The target was the bacterial HTH-type transcriptional repressor YtrA.

Target sequence: MNNSNKPVYLKLRDIISDSILDGEYGEGDMLPSVRVFAAEQGANPLTVAKAYQGFQEDGLVTVKRGVGMFVAAGAKNRLRLAQREDFIRNIWPPVERQMKRLDLSIDDLVKSNA

Starting minibinder: ENILIERVEDFLAMFAGGNYTTVVDGDTITYTVEADDVWTLTIIVTDGTTVTMTLEGLDDDFKEEIQFFLDRLRQ

Here is the predicted structure of the unmutated complex.
């Protein structure tokens, strides 16, 4: 279901994921702490903590006690692969159906972006 | 094998990075967080089984939020 009000912790997770995919944080880089990231985003610190726990549970970050959190080895490639698969399975099919309804071809889109 | 303590320390590292100190005195562990504000989390193990977590130095609203989060770490 397309929820126009995605849970805040998922929005925060997407921001960090995009930062890893775009190369702002590489493998072994230290992520901002919950407090720092929450201040940057204007978000509740515990909502940020929930997002970071999800990354730890998925093996995308590692925690070094007394130091902080770091991007895990292979995190970017795992994120890219997972997001490619999600796009193909979940995002593209509704878009393709709508393009059919609008008589819109991929060629039309390529010309627009050229 | 103290899974709760491991989870609390993971949370503190996520929350404050390296900006906390730890003092252990018998059955009492005190974490002092020094990031922006100074606050403490004290963990006491009573009778070998009962774990009490006490937060000091936070306003009531934030204290309640952190307490709720810490209670979930027991699971």
């Amino acid at each position: 279901m397309n929820n126009s009000n995605k849970p805040v912790y998922l929005k925060l997770r997407d921001i960090i994921s995009d930062s890893i995919l775009d190369g702002e944080y590489g493998e072994g880089d230290m992520l901002p702490s919950v407090r720092v990231f929450a201040a940057e985003q204007g978000a509740n610190p515990l909502t940020v903590a929930k997002a970071y726990q999800g990354f730890q549970e998925d093996g995308l970050v590692t925690v070094k006690r007394g130091v902080g959190m770091f991007v895990a080895a292979g995190a970017k490639n795992r994120l890219r692969l997972a997001q490619r698969e999600d796009f193909i399975r979940n995002i593209w099919p509704p878009v393709e159906r709508q393009m059919k309804r609008l008589d819109l071809s991929i060629d039309d889109l390529v010309k627009s972006n050229a | 094998e103290n899974i709760l303590i491991e989870r609390v320390e993971d949370f503190l590292a996520m929350f404050a990075g390296g900006n906390y100190t730890t003092v252990v005195d018998g059955d009492t562990i005190t974490y002092t967080v020094e990031a922006d504000d100074v606050w403490t989390l004290t963990i006491i193990v009573t009778d070998g089984t009962t774990v009490t977590m006490t937060l000091e130095g936070l306003d009531d609203d934030f204290k309640e939020e952190i307490q709720f989060f810490l209670d979930r770490l027991r699971q």

All structures and binding effects here are model predictions, and experiments might show something different.

Under Arg72Lys, predicted binding to the target was unaffected. Arg72, on the binder's second helix, had sat close to another positive charge, the target's Lys50. The lysine kept the charge but made no lasting contact with the target. Easing that potential repulsion brought no evident benefit, and the starting design remained the incumbent.

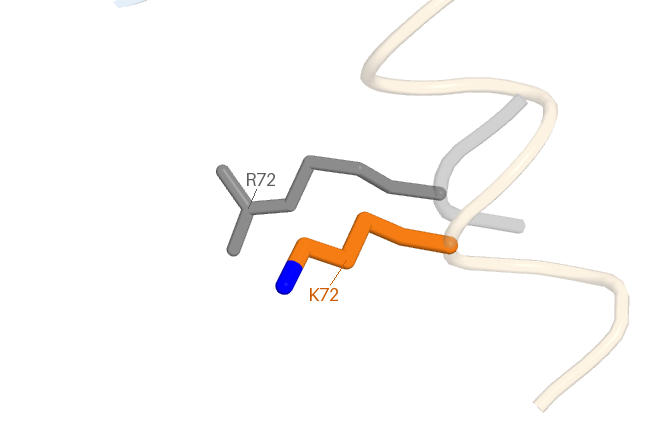
Arg72Lys, with no target residue near enough to draw; close-ups show the old side chain in gray, the new one in orange and target residues in blue. The close-ups each come from a single predicted structure, whose polar contacts are dashed; the text goes by what most predictions agree on, which may be fewer bonds.

With Phe15Glu, binding came out weaker than for the incumbent in the prediction. Phe15, on the binder's first helix, had rested against the target's Val34 and Arg35, with a backbone hydrogen bond to the latter. The mutant could not be placed reliably. A glutamate might seem a natural partner for Arg35, but losing a large nonpolar ring beside Val34 probably mattered more.

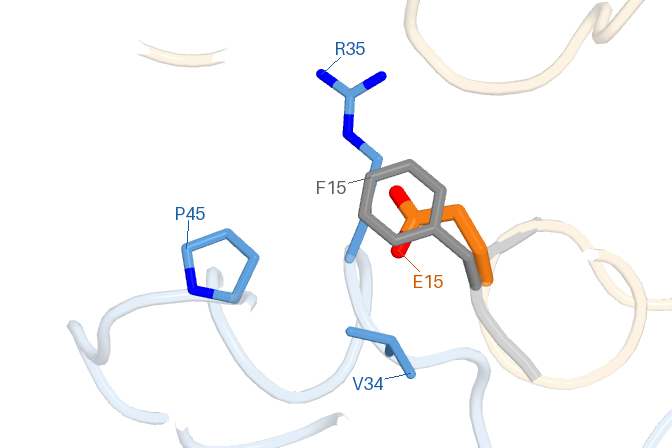
Phe15Glu beside the target's Val34, Arg35 and Pro45.

Set against the incumbent, Phe11Tyr/Gly17Lys was predicted to bind worse. The binder's Phe11 had leaned on the target's Leu46, while Gly17, in a binder loop, only grazed the target's Ser33 and its Gly66 to Gly68 stretch. No dependable binding arrangement emerged, so the cost could have come from the added hydroxyl near a leucine, the long charged side chain in the loop, or both.

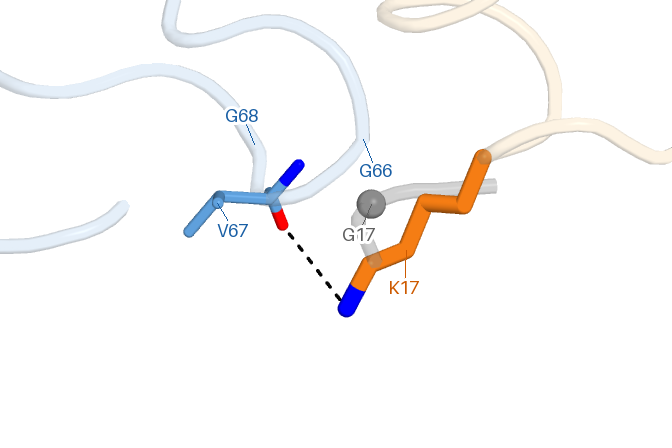
Gly17Lys near the target's Gly66, Val67 and Gly68.

Under Glu9Gln/Gly17Gln, modelled binding was essentially unchanged. On the binder's first helix, Gln9 lay against the target's Arg65 as the glutamate had, and Gln17 reached the target's Met30, Ser33 and Gly68. Nearby, the binder's Phe15 gained contacts while its Met14 lost some. Position 17 evidently had room for a side chain, but the reshuffle offered no net gain and was not kept.

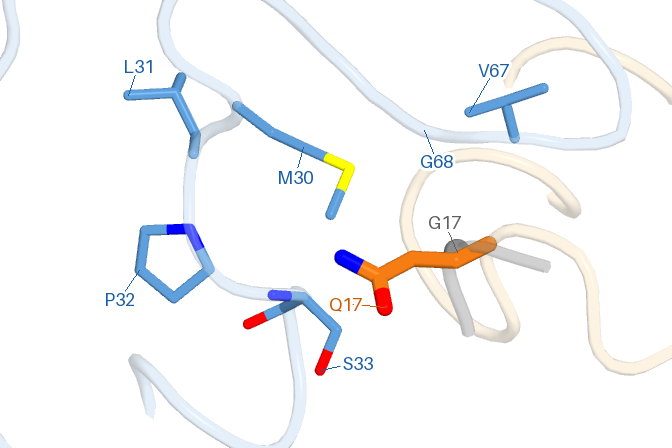
Gly17Gln among target residues including Met30, Ser33 and Gly68.

With Glu65Tyr, predicted binding fell below the incumbent's. Glu65, on the binder's second helix, had hydrogen-bonded to the target's Asn44 and touched Leu46. The mutant's position on the target was uncertain. A bulky, neutral ring may be a poor substitute for a carboxylate here, at the start of a target helix, where negative charge is often welcome.

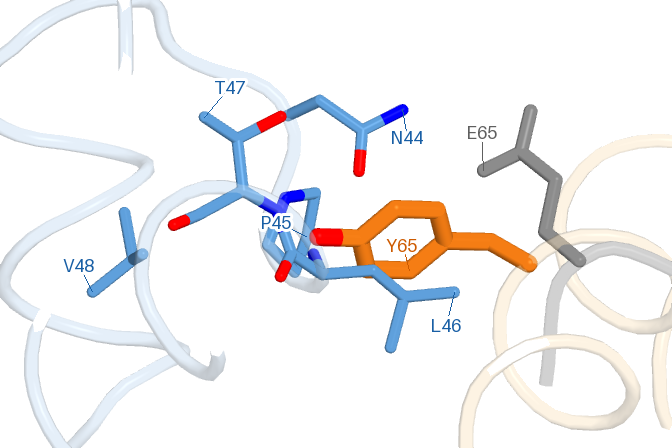
Glu65Tyr laid onto the earlier design's pose, near the target's Asn44, Pro45, Leu46 and Thr47.

Met14Trp/Gly17Trp compared unfavorably with the incumbent in computed binding. Met14, on the binder's first helix, had nestled among the target's Tyr52, Gln53, Gln56, Val63 and Met69, its backbone hydrogen-bonded to Val34. With tryptophans there and in place of the lightly engaged Gly17, no trustworthy complex was obtained. Crowding was a plausible cause, though it could not be assigned to either ring.

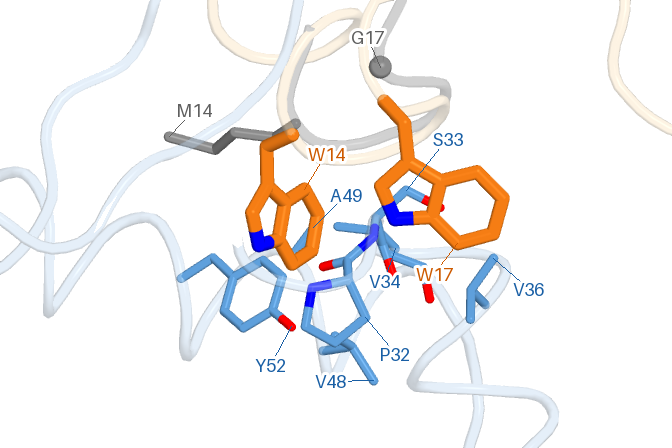
Met14Trp/Gly17Trp laid onto the earlier design's pose, near the target's Ser33, Val34, Ala49 and Tyr52.

Under Glu6Arg/Asp10Glu, binding was predicted to be better, and this mutant became the incumbent. On the binder's first helix, Arg6 only brushed the target's Arg65, which Glu6 had lain against. Glu10 kept the aspartate's hydrogen bond to the target's Gln56 and its contact with Val63, and stayed against Arg65 without the old salt bridge. Instead, the binder's Glu1 and Glu9 now formed salt bridges with that arginine. This rearrangement of charges may explain the gain, but neither substitution was tested alone.

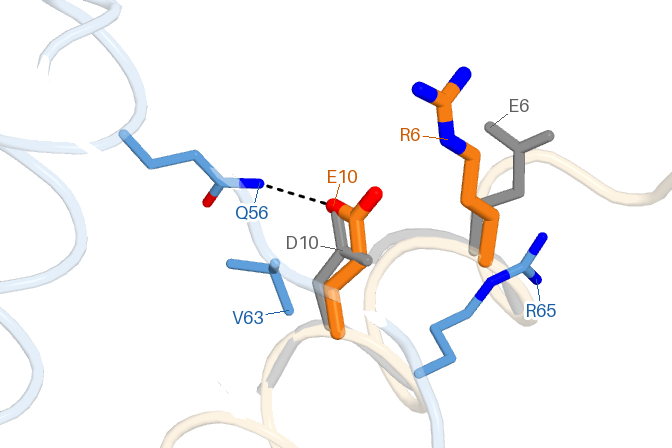
Glu6Arg/Asp10Glu with the target's Gln56, Val63 and Arg65.

With Arg6Gln/Glu10Lys, predicted binding came out far weaker than for the incumbent. The binder's Arg6 had been marginal to the interface, whereas Glu10 had engaged the target's Gln56, Val63 and Arg65. The mutant found no convincing placement. The likelier culprit was the charge reversal at position 10, which would put a positive side chain beside the target's arginine.

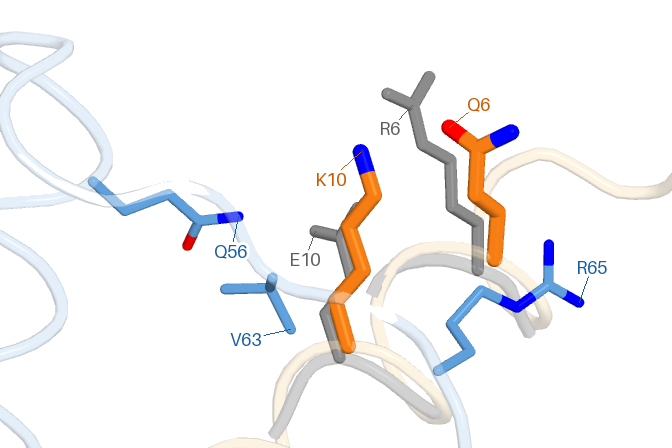
Arg6Gln/Glu10Lys with the target's Gln56, Val63 and Arg65.

Relative to the incumbent, Glu9Gln/Phe15Met was modelled as a worse binder. Gln9 traded the salt bridge with the target's Arg65 for a hydrogen bond. Met15 still touched the target's Val34, but the backbone hydrogen bond to Arg35 was gone. Either loss could have contributed, and the binder's Met14 regaining contact with the target's Gln56 and Val63 did not compensate.

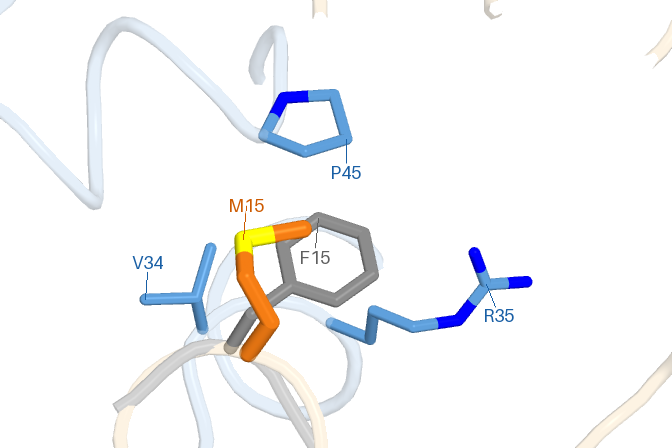
Phe15Met beside the target's Val34, Arg35 and Pro45.

Under Ile66Met/Arg72Lys, computed binding improved, making this the new incumbent. On the binder's second helix, Ile66 had by now only skimmed the target's Leu46. The longer, unbranched methionine settled against it, while the binder's Glu65 lost its own contact with that leucine. Neither residue at position 72 held on to the target. Since Arg72Lys alone had been neutral earlier, better hydrophobic packing by Met66 was the probable source of the gain.

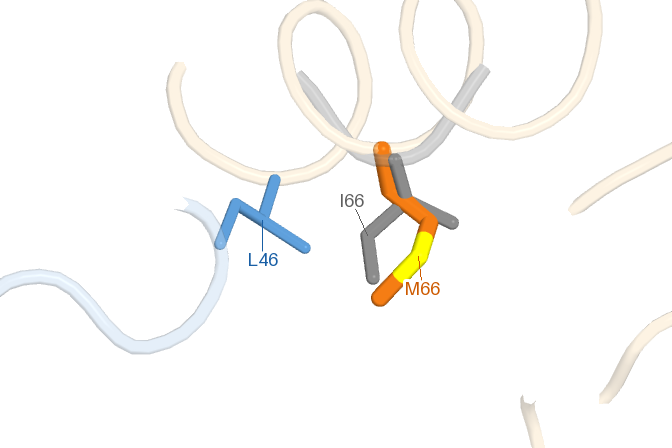
Ile66Met next to the target's Leu46.

With Met14Gln, binding was expected to be much weaker than for the incumbent. The methionine had fitted among the target's Val34, Tyr52, Gln53 and Met69. The mutant adopted a different pose altogether, in which Gln14 hydrogen-bonded to the target's Thr47. Glutamine is about as long as methionine, so the result suggested that this largely nonpolar pocket was unwilling to bury an amide.

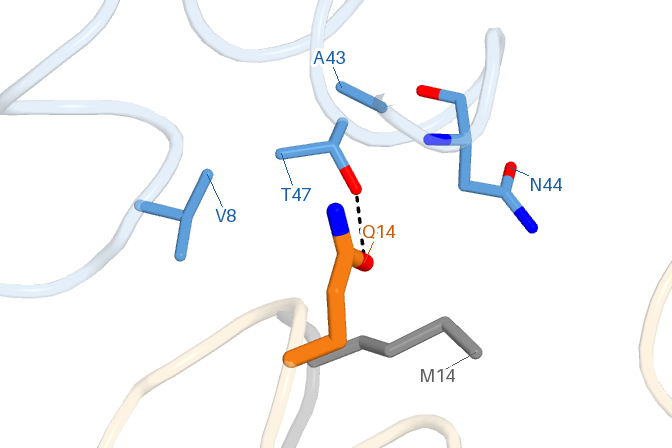
Met14Gln, with the old binder laid onto the new pose, near the target's Val8, Ala43, Asn44 and Thr47.

Against the incumbent, Glu9Trp/Glu10Arg was far worse in predicted binding. The binder's Glu9 had been salt-bridged to the target's Arg65, and Glu10 had touched the same arginine while hydrogen-bonding to Gln56. The mutant could not be docked with any certainty. Removing both acids and adding a positive charge probably turned an attractive patch into a repulsive one.

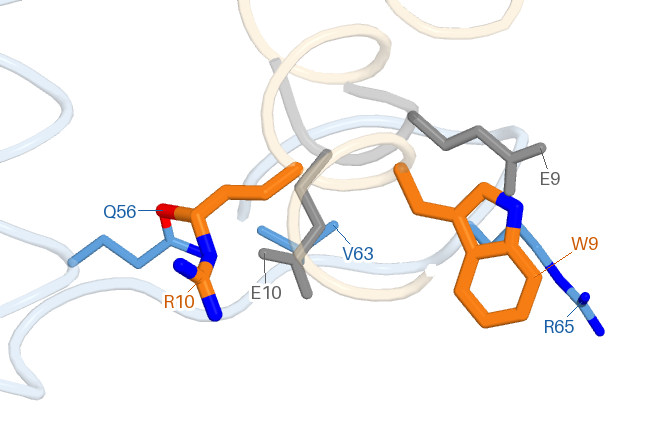
Glu9Trp/Glu10Arg with the target's Gln56, Val63 and Arg65.

Under Phe62Gln/Met66Leu, modelled binding was much worse. Phe62, in a binder loop, had covered the target's Pro45 and Leu46, but the glutamine made no persistent contact. Leu66, shorter than methionine, hardly reached Leu46. The binder's Asp36 also lost its salt bridge to the target's Arg35. Both substitutions took nonpolar cover from the same patch, which likely explained the drop, even though the binder's Glu65 touched Leu46 again.

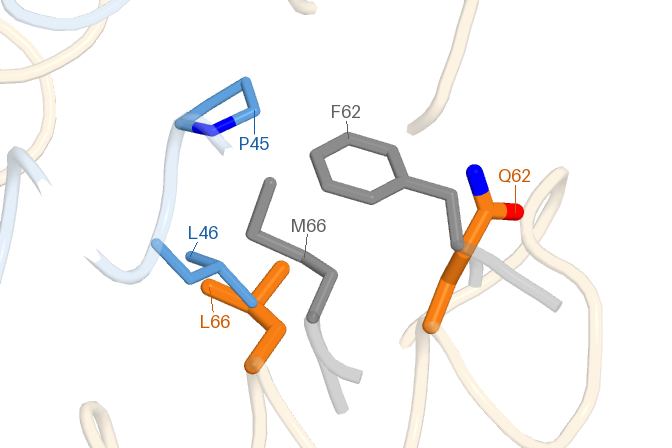
Phe62Gln/Met66Leu beside the target's Pro45 and Leu46.

With Glu10Gln/Asp36Trp, predicted binding came out far below the incumbent's. The binder's Gln10 stayed against the target's Val63 and Arg65 but no longer hydrogen-bonded to Gln56. In a binder loop, Trp36 gave up the aspartate's salt bridge with the target's Arg35 and touched Pro45 instead. Each substitution removed a negative charge near a target arginine, so their shares of the loss could not be separated.

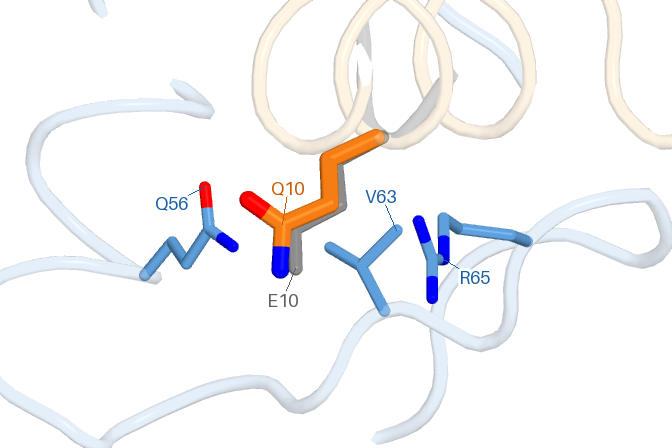
Glu10Gln with the target's Gln56, Val63 and Arg65.

Met14Phe, compared with the incumbent, was predicted to bind far worse. The phenylalanine preserved the backbone hydrogen bond to the target's Val34 and the contacts with Tyr52, Gln53 and Met69, and it reached Gln56 and Val63 while losing the packing against Val34. These contacts did not explain so large a drop. Possibly the pocket needed methionine's slim, flexible shape as well as its nonpolar character.

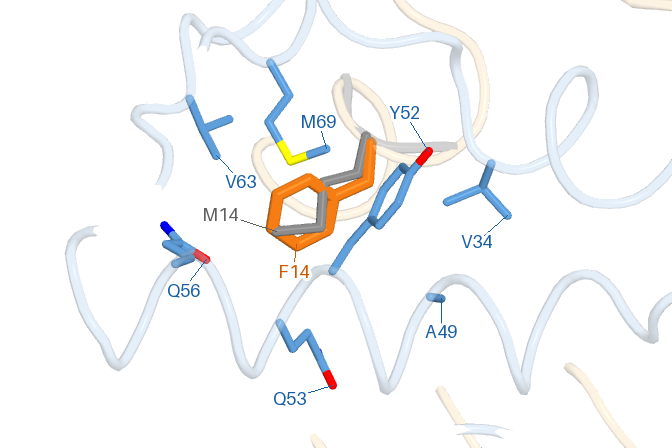
Met14Phe among the target's Val34, Tyr52, Gln53, Gln56, Val63 and Met69.

Under Glu1Tyr/Glu65Gln, computed binding was worse. At the binder's N-terminus, tyrosine abandoned the salt bridge to the target's Arg65 and found no stable replacement. On the second helix, Gln65 kept the hydrogen bond to the target's Asn44. The broken salt bridge was the more visible loss, although neutralizing the binder's position 65 may also have mattered.

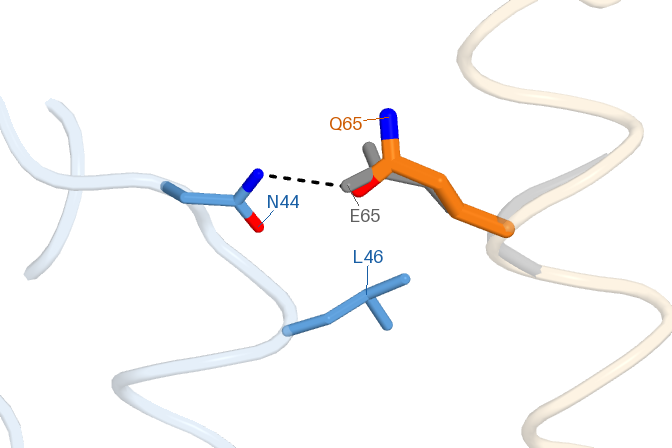
Glu65Gln near the target's Asn44 and Leu46.

With Phe15Gln, predicted binding was far weaker than for the incumbent. The binder's Phe15 had lain against the target's Val34 and Pro45, with its backbone bonded to Arg35, and the mutant had no well-defined binding mode. Since a neutral amide fared poorly, as glutamate had, the trouble seemed to be loss of nonpolar surface more than charge.

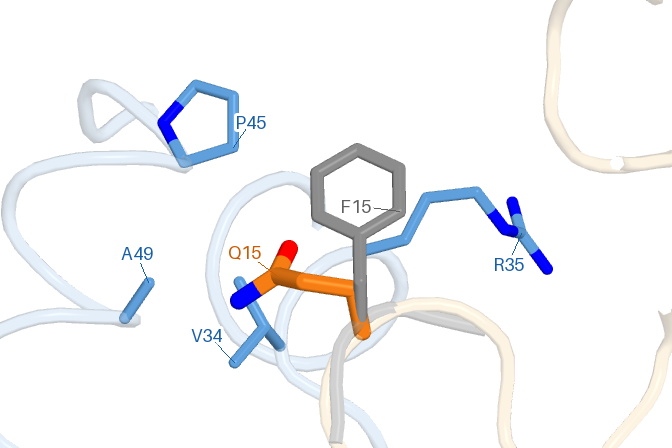
Phe15Gln laid onto the earlier design's pose, near the target's Val34, Arg35, Pro45 and Ala49.

Measured against the incumbent by prediction, Ala35Met bound better, and it took over. On the binder's second strand, the alanine had touched only the target's Arg35, whereas methionine extended to Ala39 too, plausibly burying more nonpolar surface. The interface also shifted: the binder's Phe15 gained a backbone hydrogen bond to the target's Val34, and Met14 exchanged contact with Gln53 for Ala49. The gain came despite lost hydrogen bonds from the binder's Glu10 to the target's Gln56 and from Gly18 to Val67.

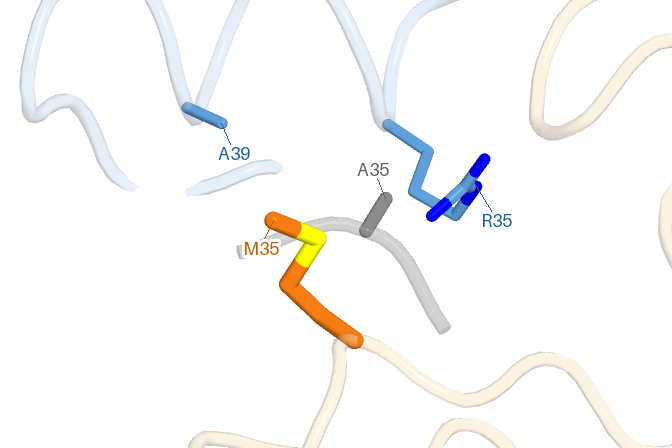
Ala35Met, with the old binder laid onto the new pose, beside the target's Arg35 and Ala39.

Under Phe15Met/Gly18Pro, predicted binding stayed about the same. The binder's Met15 retained the backbone hydrogen bonds to the target's Val34 and Arg35 and still touched Val34, but fell short of Pro45 and Ala49. In the following loop, Pro18 rested against the target's Val67, which glycine had only grazed. One change may have offset the other, and the incumbent stayed.

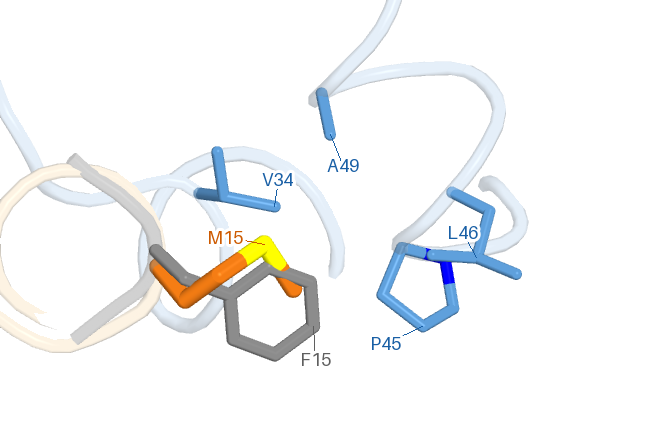
Phe15Met near the target's Val34, Pro45, Leu46 and Ala49.

The best design overall carried Glu6Arg/Asp10Glu/Ala35Met/Ile66Met/Arg72Lys. It was predicted to bind far better than the starting design, with a confidently modelled interface.

Final minibinder: ENILIRRVEEFLAMFAGGNYTTVVDGDTITYTVEMDDVWTLTIIVTDGTTVTMTLEGLDDDFKEEMQFFLDKLRQ

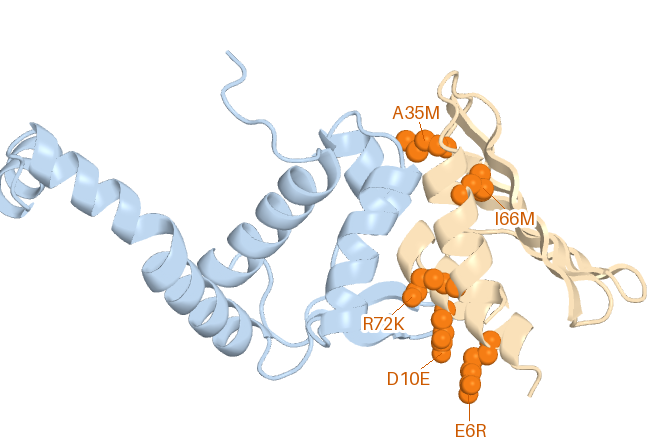
The final complex, with the target in pale blue, the binder in pale orange and the side chains that differ from the start as orange spheres.

For this target, the predictions favored a nonpolar center built on binder positions 14 and 15, both hydrogen-bonded to the target's backbone. Position 14 needed methionine, which ended up against the target's Val34, Ala49, Tyr52 and Met69; glutamine and phenylalanine were each very costly. Position 15 suited phenylalanine, against the target's Val34, Pro45 and Ala49. Polar replacements there did poorly, and methionine broke even only alongside Pro18.

Around that center, the predictions rewarded nonpolar reach: methionine at binder position 35 for the target's Arg35 and Ala39, and probably methionine at 66 for Leu46, with Phe62 kept nearby. The binder's Lys72 finally formed a salt bridge with the target's Glu57, though its value in that setting went untested.

The predictions also favored acids at binder positions 1, 9 and 10, facing the target's Arg65, and retaining the binder's Asp36 and Glu65, although most of that evidence came from paired substitutions. The changes to avoid were a positive charge at binder position 10, polar side chains at 14 or 15, a rigid ring at 14 or tyrosine at 65, and any thinning of the nonpolar cover over the target's Pro45 and Leu46.